Designing a minibinder against a Nitriliruptor oxidase family protein

The binder covers a patch on a pyridoxamine 5'-phosphate oxidase family protein from Nitriliruptor, made of the N-terminal loop, the helix that follows it, a short turn and a strand near the C-terminus.

Target sequence: MGETVARDRNGLEVLSYEECLELLGARRVGRIALVNAGSPVIVPVNYVLDGTSVVIRSAPGAKLDGADRSRPVAFEIDEHDPESRTGWSVLVTGLAEPLEEPDEVERFDRELDAWALGDRDDVHLLRVRAESITGRRLDVPAAPRGG

Starting binder: GRRARDEVRKIERAFRDLGVPLDEEDQEALNRLLARAEQRFADEGSRRDEFRAYDRILAALEDFREEEGPVPAGELLAVVAEAIS

This is the structural model for those sequences.
């Protein structure tokens, strides 16, 4: 009696909402994708999951203000194990906005990983408010694979 | 916050208990709706409106459980979308 799970065209399991959030809550580094001067850019970032929002420290000088206070972005995490041929990914799409409330800034700055040490005075945080959270899992059985 | 997350978990568990097969598109649509619900209720303070939305969804899912025969995923998704609109 097999269980019924959603799968995409390539046979990957489509993750439930709860599974996506569990994975997001269990990791500390991801990648944010945005458009910078007309070109797509992907940057690894330390993050914290706050509800359905992803809070990140932005790159120095990359600040949202004025008419650009809300920008579409994508945020992604993944892991894979080439030995077992398993892995998963989670994609968040939504709007990035500045996080500027002083108590929140102080709290999230402490919670973010300190792998970018020494930049305490130039703290710019972004909150990505999720409009979509989707995920995939490669869960390959240990069966032989045809060539 | 955390309480909105707990209510969304109840909704996902109810879907799972109904045994409704969701294809790729349906699962992604459900994920979008649940993210919207959690964000809306975390941002806004009306706990009465939040309880009413969740109660409507759960009651409708229970009505489907009492019916025999397959339940189309689109119908369930429409119930969720209406309740959080």
């Amino acid at each position: 009696m097999g269980e019924t799970v959603a799968r995409d065209r390539n046979g990957l399991e489509v993750l439930s909402y709860e599974e996506c959030l569990e994975l997001l809550g269990a990791r500390r580094v991801g990648r944010i994708a945005l458009v910078n001067a007309g070109s797509p850019v992907i940057v690894p970032v330390n993050y914290v999951l706050d509800g359905t929002s992803v809070v990140i420290r932005s790159a120095p000088g990359a600040k949202l203000d004025g008419a650009d206070r809300s920008r579409p972005v994508a945020f992604e995490i993944d892991e894979h194990d080439p030995e077992s041929r398993t892995g998963w990914s989670v994609l968040v799409t939504g709007l990035a906005e500045p996080l500027e409330e002083p108590d929140e800034v102080e709290r999230f700055d402490r919670e973010l990983d300190a792998w970018a040490l020494g930049d305490r005075d130039d703290v710019h945080l972004l909150r990505v408010r999720a409009e979509s959270i989707t995920g995939r899992r490669l869960d390959v059985p240990a069966a032989p694979r045809g060539g | 916050g955390r309480r909105a997350r707990d209510e969304v978990r109840k909704i996902e568990r109810a879907f799972r208990d109904l045994g409704v097969p969701l294809d790729e598109e349906d699962q992604e649509a459900l994920n979008r709706l649940l993210a919207r619900a959690e964000q809306r209720f975390a941002d806004e303070g009306s706990r009465r409106d939040e309880f009413r939305a969740y109660d409507r969804i759960l009651a409708a899912l229970e009505d489907f459980r009492e019916e025999e025969g397959p339940v189309p995923a689109g119908e369930l998704l429409a119930v969720v979308a209406e309740a959080i609109s």

The 85-residue binder meets this patch mainly with its first two helices. Structures and outcomes alike come from computation, with no laboratory measurement behind them. Each trial is compared with the reference, the best design so far, initially the starting binder. Residues are the binder's unless marked as the target's.

Trial 1. What does R16→H + N31→M do?

Prediction: The variant binds much worse, with no reliable pose. R16 only grazes target E18, whereas N31, in helix 2, hydrogen-bonds to the backbone of target L15, Y17 and I133. Methionine cannot reproduce that bridge between helix and strand, making it the likelier culprit.

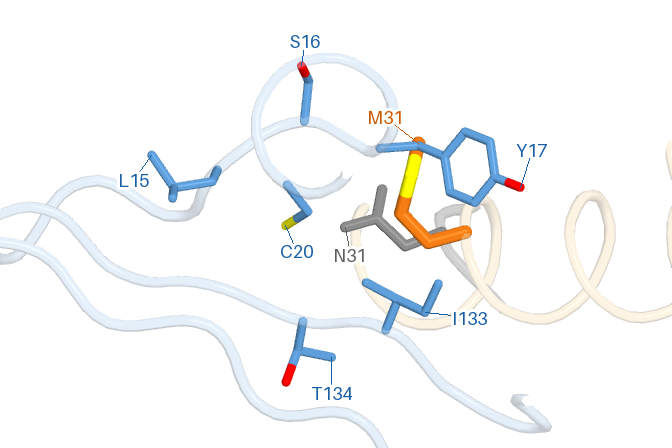
N31→M overlaid on the reference pose near target L15, Y17 and I133, with the old side chain gray, the new orange and target residues blue. Dashes in these pictures mark polar contacts in a single prediction; the text goes by what most predictions agree on, which may be fewer bonds.

Trial 2. How does E12→R + Q39→R fare?

Prediction: It is very harmful, leaving the binder's placement uncertain. E12, in helix 1, accepts hydrogen bonds from the backbone of target Y17 and E18, while Q39 bonds to target T52. Acidic side chains suit the exposed amides at a helix start, and arginine probably cannot substitute.

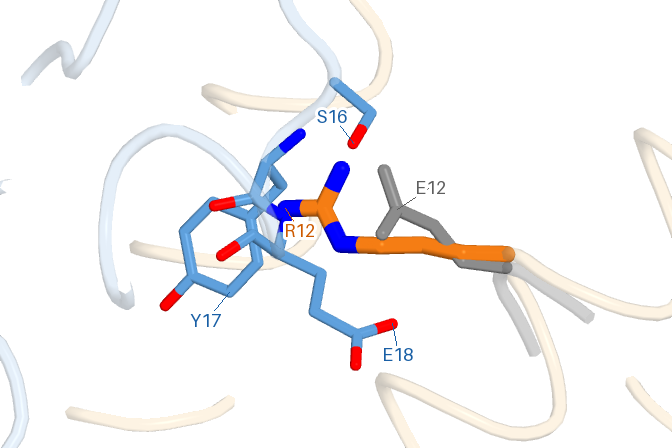
E12→R overlaid on the reference pose beside target S16, Y17 and E18.

Trial 3. What follows from L22→I + E24→D?

Prediction: The complex is strongly destabilized and has no dependable model. Loop residue L22 hardly reaches target A6, but E24 forms a salt bridge with target R136, close to target D8. Aspartate may be too short for that bridge, though isoleucine could also disturb the loop.

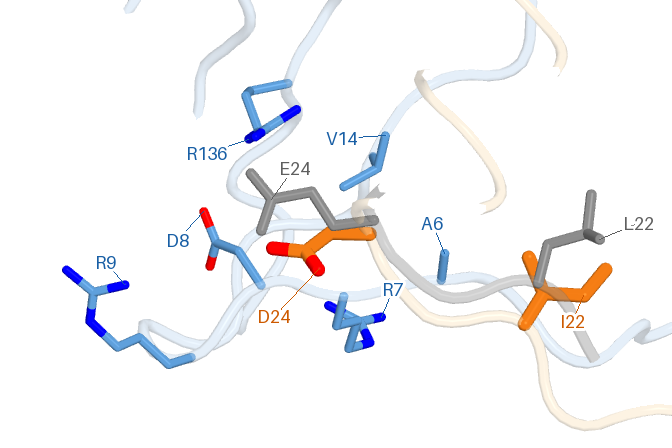
E24→D + L22→I with target A6, D8, V14 and R136.

Trial 4. What about D23→Y + E28→Y?

Prediction: Binding is worse. Position 23 skims target A6 either way. Y28 lies against target V14, T134 and R136, but trades glutamate's salt bridge to target R136 for a hydrogen bond. N31 loses its bond to target L15 and R32 leaves target S132, so the ring may shift helix 2.

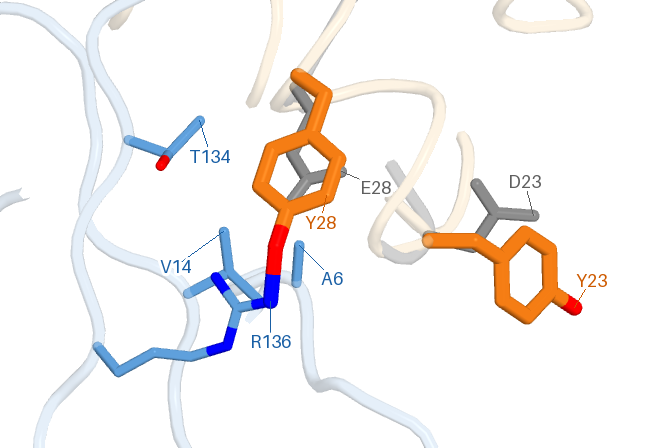
E28→Y + D23→Y with target A6, V14, T134 and R136.

Trial 5. What is the effect of P21→I + E24→L + L34→G?

Prediction: It is highly deleterious, and no convincing pose emerges. P21 has no steady contact here, but leucine cannot keep E24's salt bridge. Glycine removes L34's packing against target Y17 and tends to weaken helices. Any of the replacements could contribute.

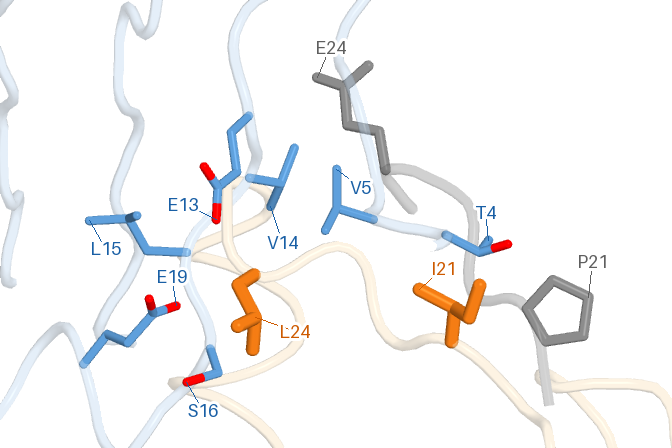
E24→L + P21→I overlaid on the reference pose near target T4, V5 and V14.

Trial 6. How does V8→S + A35→V compare?

Prediction: It binds better and becomes the reference. S8 touches target Y17, as valine did. V35 keeps alanine's contacts with target Y17 and I133 and adds target A130 and E131, suggesting that it fills spare room beside the strand. E38 also settles against target Y17, although N31's bond to target L15 drops out.

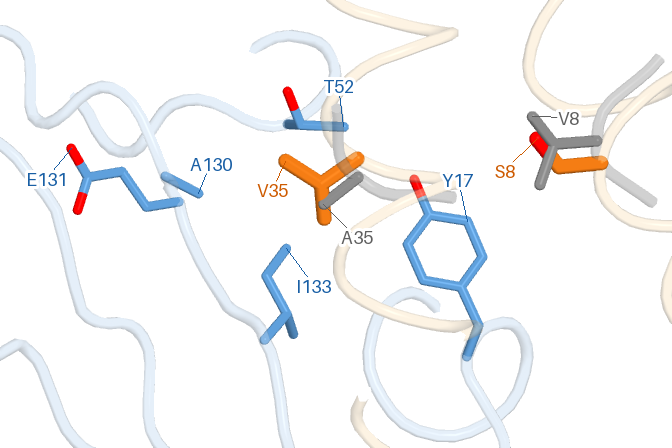
A35→V + V8→S with target Y17, A130, E131 and I133.

Trial 7. What happens with R5→H + P21→K?

Prediction: The pair is neutral, and the reference stays. In helix 1, H5 retains arginine's packing on target L21 but loses its hydrogen bond to the target G51 backbone. K21 merely brushes target T4. That bond appears dispensable here.

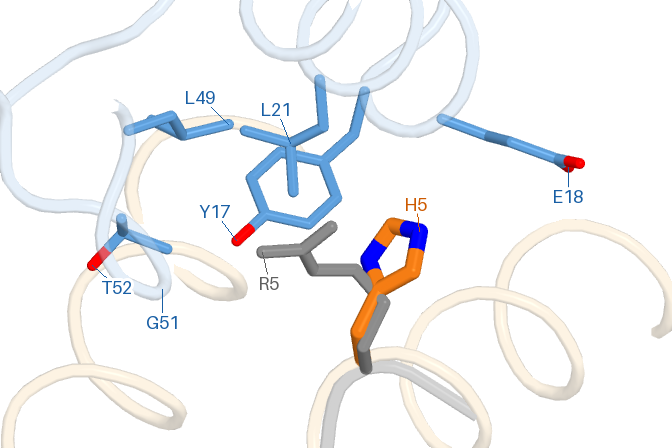
R5→H with target E18, L21 and G51.

Trial 8. What comes of E28→L + L34→M + A53→V?

Prediction: The set stabilizes the complex and is carried forward as the reference. L28 gives up the salt bridge to target R136 and rests on target V14 and T134, whose methyl groups plausibly suit leucine. M34 keeps the contact with target Y17, and V53, in helix 3, has no steady target contact.

Elsewhere, R5 gains a salt bridge to target E18, P21 meets target T4, and Q27 meets target A6. Hydrogen bonds from R5 to target G51 and from E38 to target Y17 disappear, as does R32's contact with target S132. No single replacement can claim the gain.

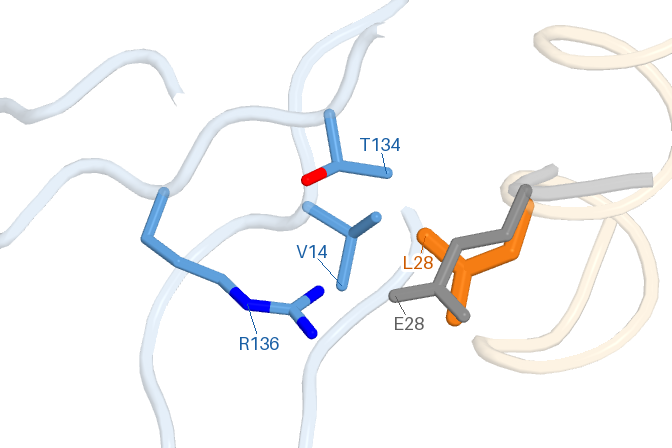
E28→L with target V14, T134 and R136.

Trial 9. How does D6→R + P21→K + Q39→R perform?

Prediction: It is harmful. Position 6 stays off the interface, and R39 preserves the bond that Q39 now makes to the target A130 backbone. K21 loses proline's packing against target T4, and Q27 leaves target A6. A looser hold on the target's N-terminal loop may be responsible.

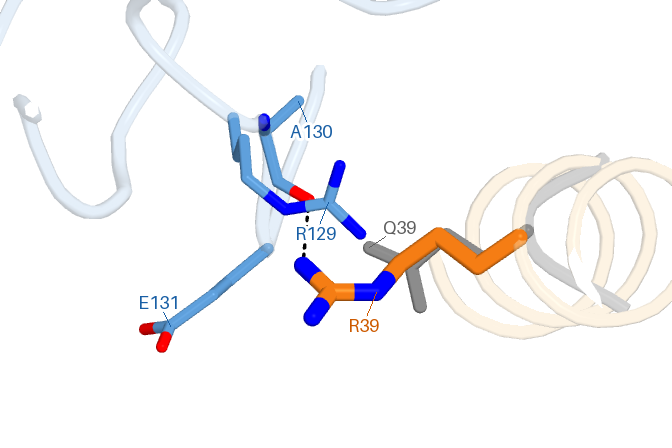
Q39→R with target R129, A130 and E131.

Trial 10. What does R5→H + P21→K + L30→H do?

Prediction: Binding is far worse. H5 reduces the salt bridge with target E18 to a hydrogen bond, and K21 scarcely reaches target T4. Both remove interactions that the reference lacked in trial 7. Position 30 has no steady target contact, but histidine might upset the binder's own packing.

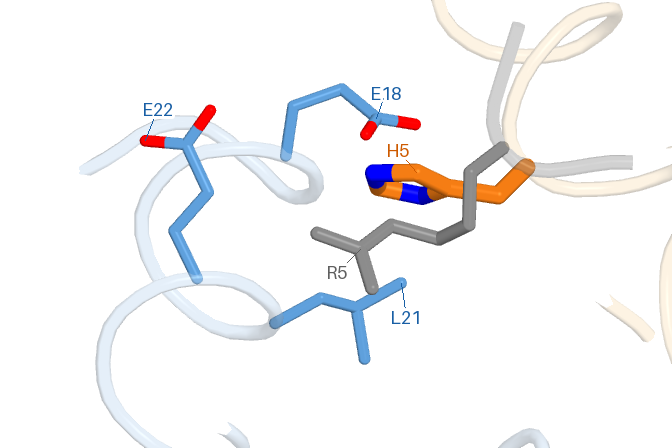
R5→H with target E18, L21 and E22.

Trial 11. What about E38→M + A42→S?

Prediction: The pair is strongly deleterious. Late in helix 2, M38 rests on target T52 as glutamate did, and position 42 makes no lasting contact. P21 slips off target T4, but the contacts hardly explain so large a drop.

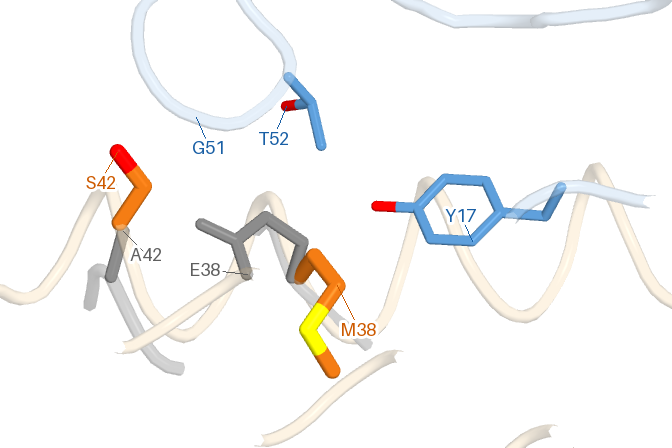
E38→M + A42→S with target Y17, G51 and T52.

Trial 12. How does E38→M + R52→A fare?

Prediction: It greatly destabilizes the complex. M38 again meets target T52, and P21 again loses target T4. Binder position 52, in helix 3, has no steady target contact, so any effect there is presumably indirect.

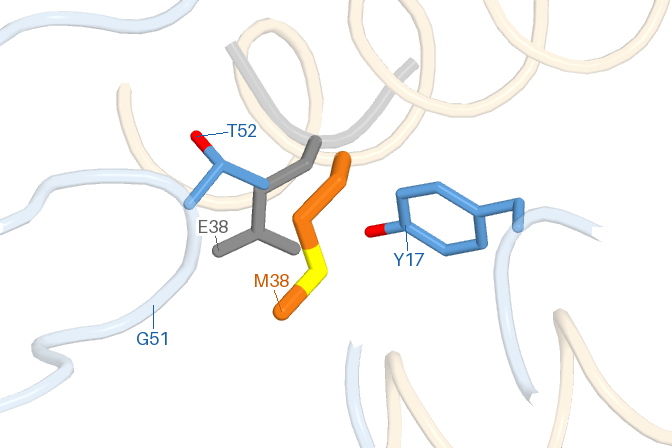
E38→M with target Y17, G51 and T52.

Trial 13. What follows from Q27→I + N31→M + V35→W?

Prediction: The variant binds much worse and cannot be placed reliably. In the reference, Q27 lies against target A6, V14 and S16, N31 makes its full backbone bridge, and V35 sits between target Y17 and the strand. Methionine forfeits the bridge, and tryptophan may overfill valine's space.

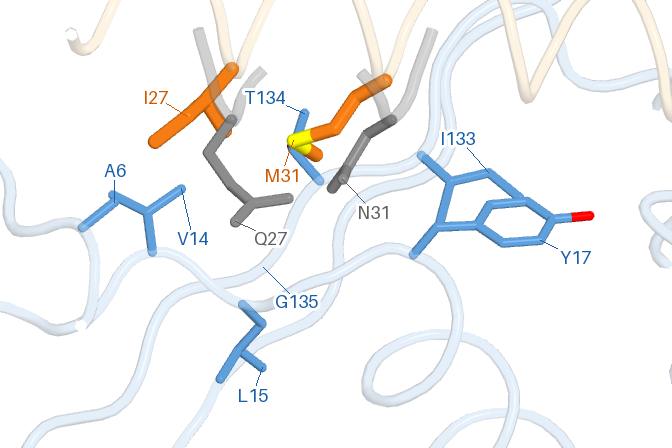
N31→M + Q27→I overlaid on the reference pose near target V14, L15, Y17 and I133.

Trial 14. What is the effect of L22→V + E24→D + Q27→S?

Prediction: It is very harmful, with no trustworthy pose. L22 only grazes the target, but the shorter D24 and S27 may fall short of E24's partner, target R136, and Q27's partners, target A6, V14 and S16. The result echoes trial 3, where L22 also changes.

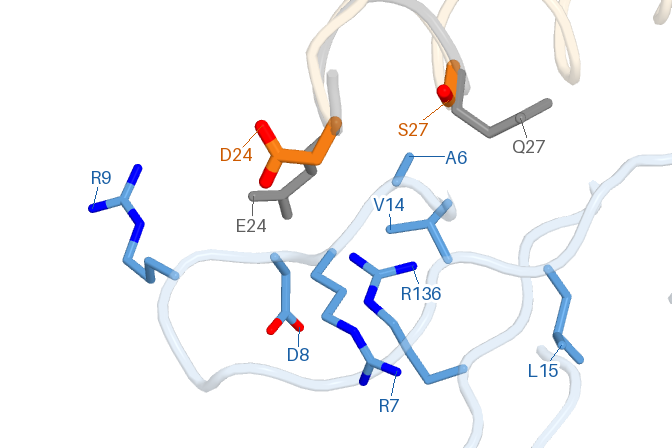
E24→D + Q27→S with target A6, D8, V14 and R136.

Trial 15. How does E38→M + D49→R compare?

Prediction: It is harmless, and the reference is unchanged. M38 keeps the contact with target T52, loop position 49 makes no steady contact, and S8 picks up target E18. Methionine can therefore be tolerated at 38, so the earlier drops may depend on the accompanying replacements.

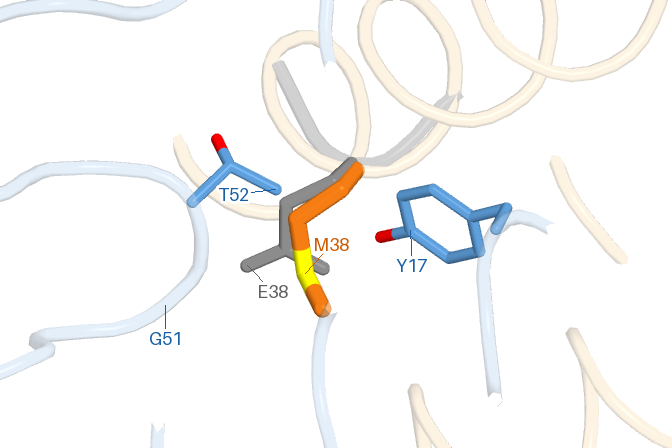
E38→M with target Y17, G51 and T52.

Trial 16. What happens with R5→H + E38→M?

Prediction: Binding is worse. M38 stays on target T52, while H5 again exchanges the salt bridge to target E18 for a hydrogen bond, and P21 leaves target T4. These losses seem to outweigh the gains, which include a salt bridge from R9 to target E22 and a bond from E12 to target S16.

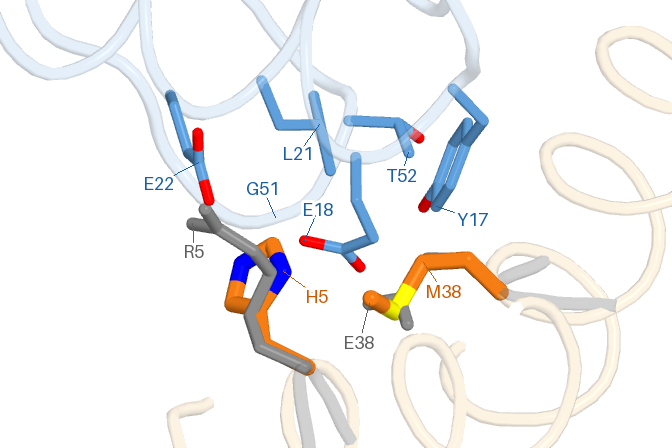
R5→H + E38→M with target E18, L21, E22 and T52.

Trial 17. What comes of N31→Y + M34→D?

Prediction: The complex is severely destabilized, its arrangement unresolved. Tyrosine is probably too large to make N31's backbone bonds, and aspartate puts a charge where M34 covers the ring of target Y17.

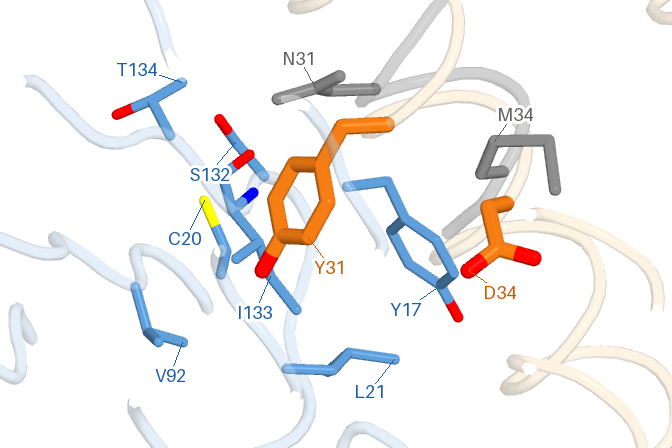
N31→Y + M34→D overlaid on the reference pose near target Y17, C20 and I133.

Trial 18. What does E12→Y + E24→N + L28→W do?

Prediction: It is highly deleterious, yielding no credible pose. Tyrosine lacks the carboxylate with which E12 grips the target backbone, asparagine lacks the charge E24 offers target R136, and tryptophan may crowd L28's site on target V14 and T134. Their separate effects are unknown.

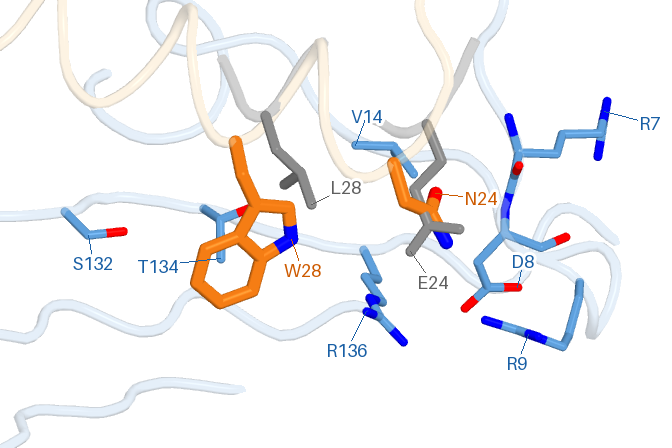
E24→N + L28→W with target D8, V14, T134 and R136.

The best design is the reference from trial 8, carrying V8→S + E28→L + L34→M + A35→V + A53→V. It is predicted to bind far better than the starting binder, with a confidently modelled interface.

Final binder: GRRARDESRKIERAFRDLGVPLDEEDQLALNRLMVRAEQRFADEGSRRDEFRVYDRILAALEDFREEEGPVPAGELLAVVAEAIS

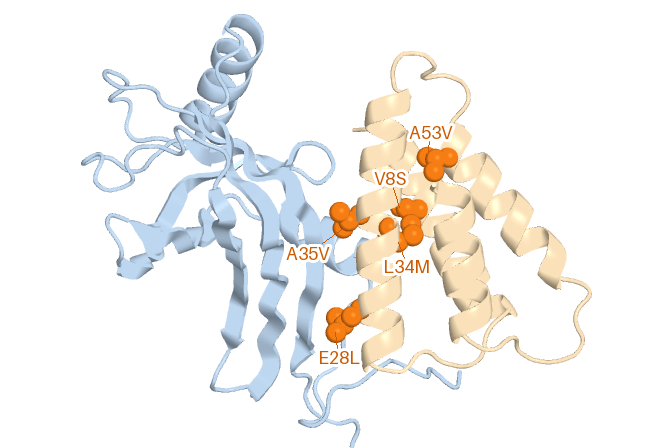
The final complex, with the target pale blue, the binder pale orange and side chains that differ from the start as orange spheres.

The predictions favor three polar anchors: E12 at the backbone of target Y17 and E18, N31 bridging the backbone of target L15, Y17 and I133, and E24 paired with target R136. Every variant altering one loses a reliable pose, although each carries other replacements too.

Around these, the models favor moderately sized nonpolar side chains: leucine at 28 on target V14 and T134, methionine at 34 on target Y17, and valine at 35 beside the strand. They also support keeping arginine at 5 for target E18, proline at 21 for target T4 and glutamine at 27 along the N-terminal loop. The patterns to avoid are aromatic bulk at 28, 31 or 35, glycine or aspartate at 34, and a shorter or uncharged residue at 24.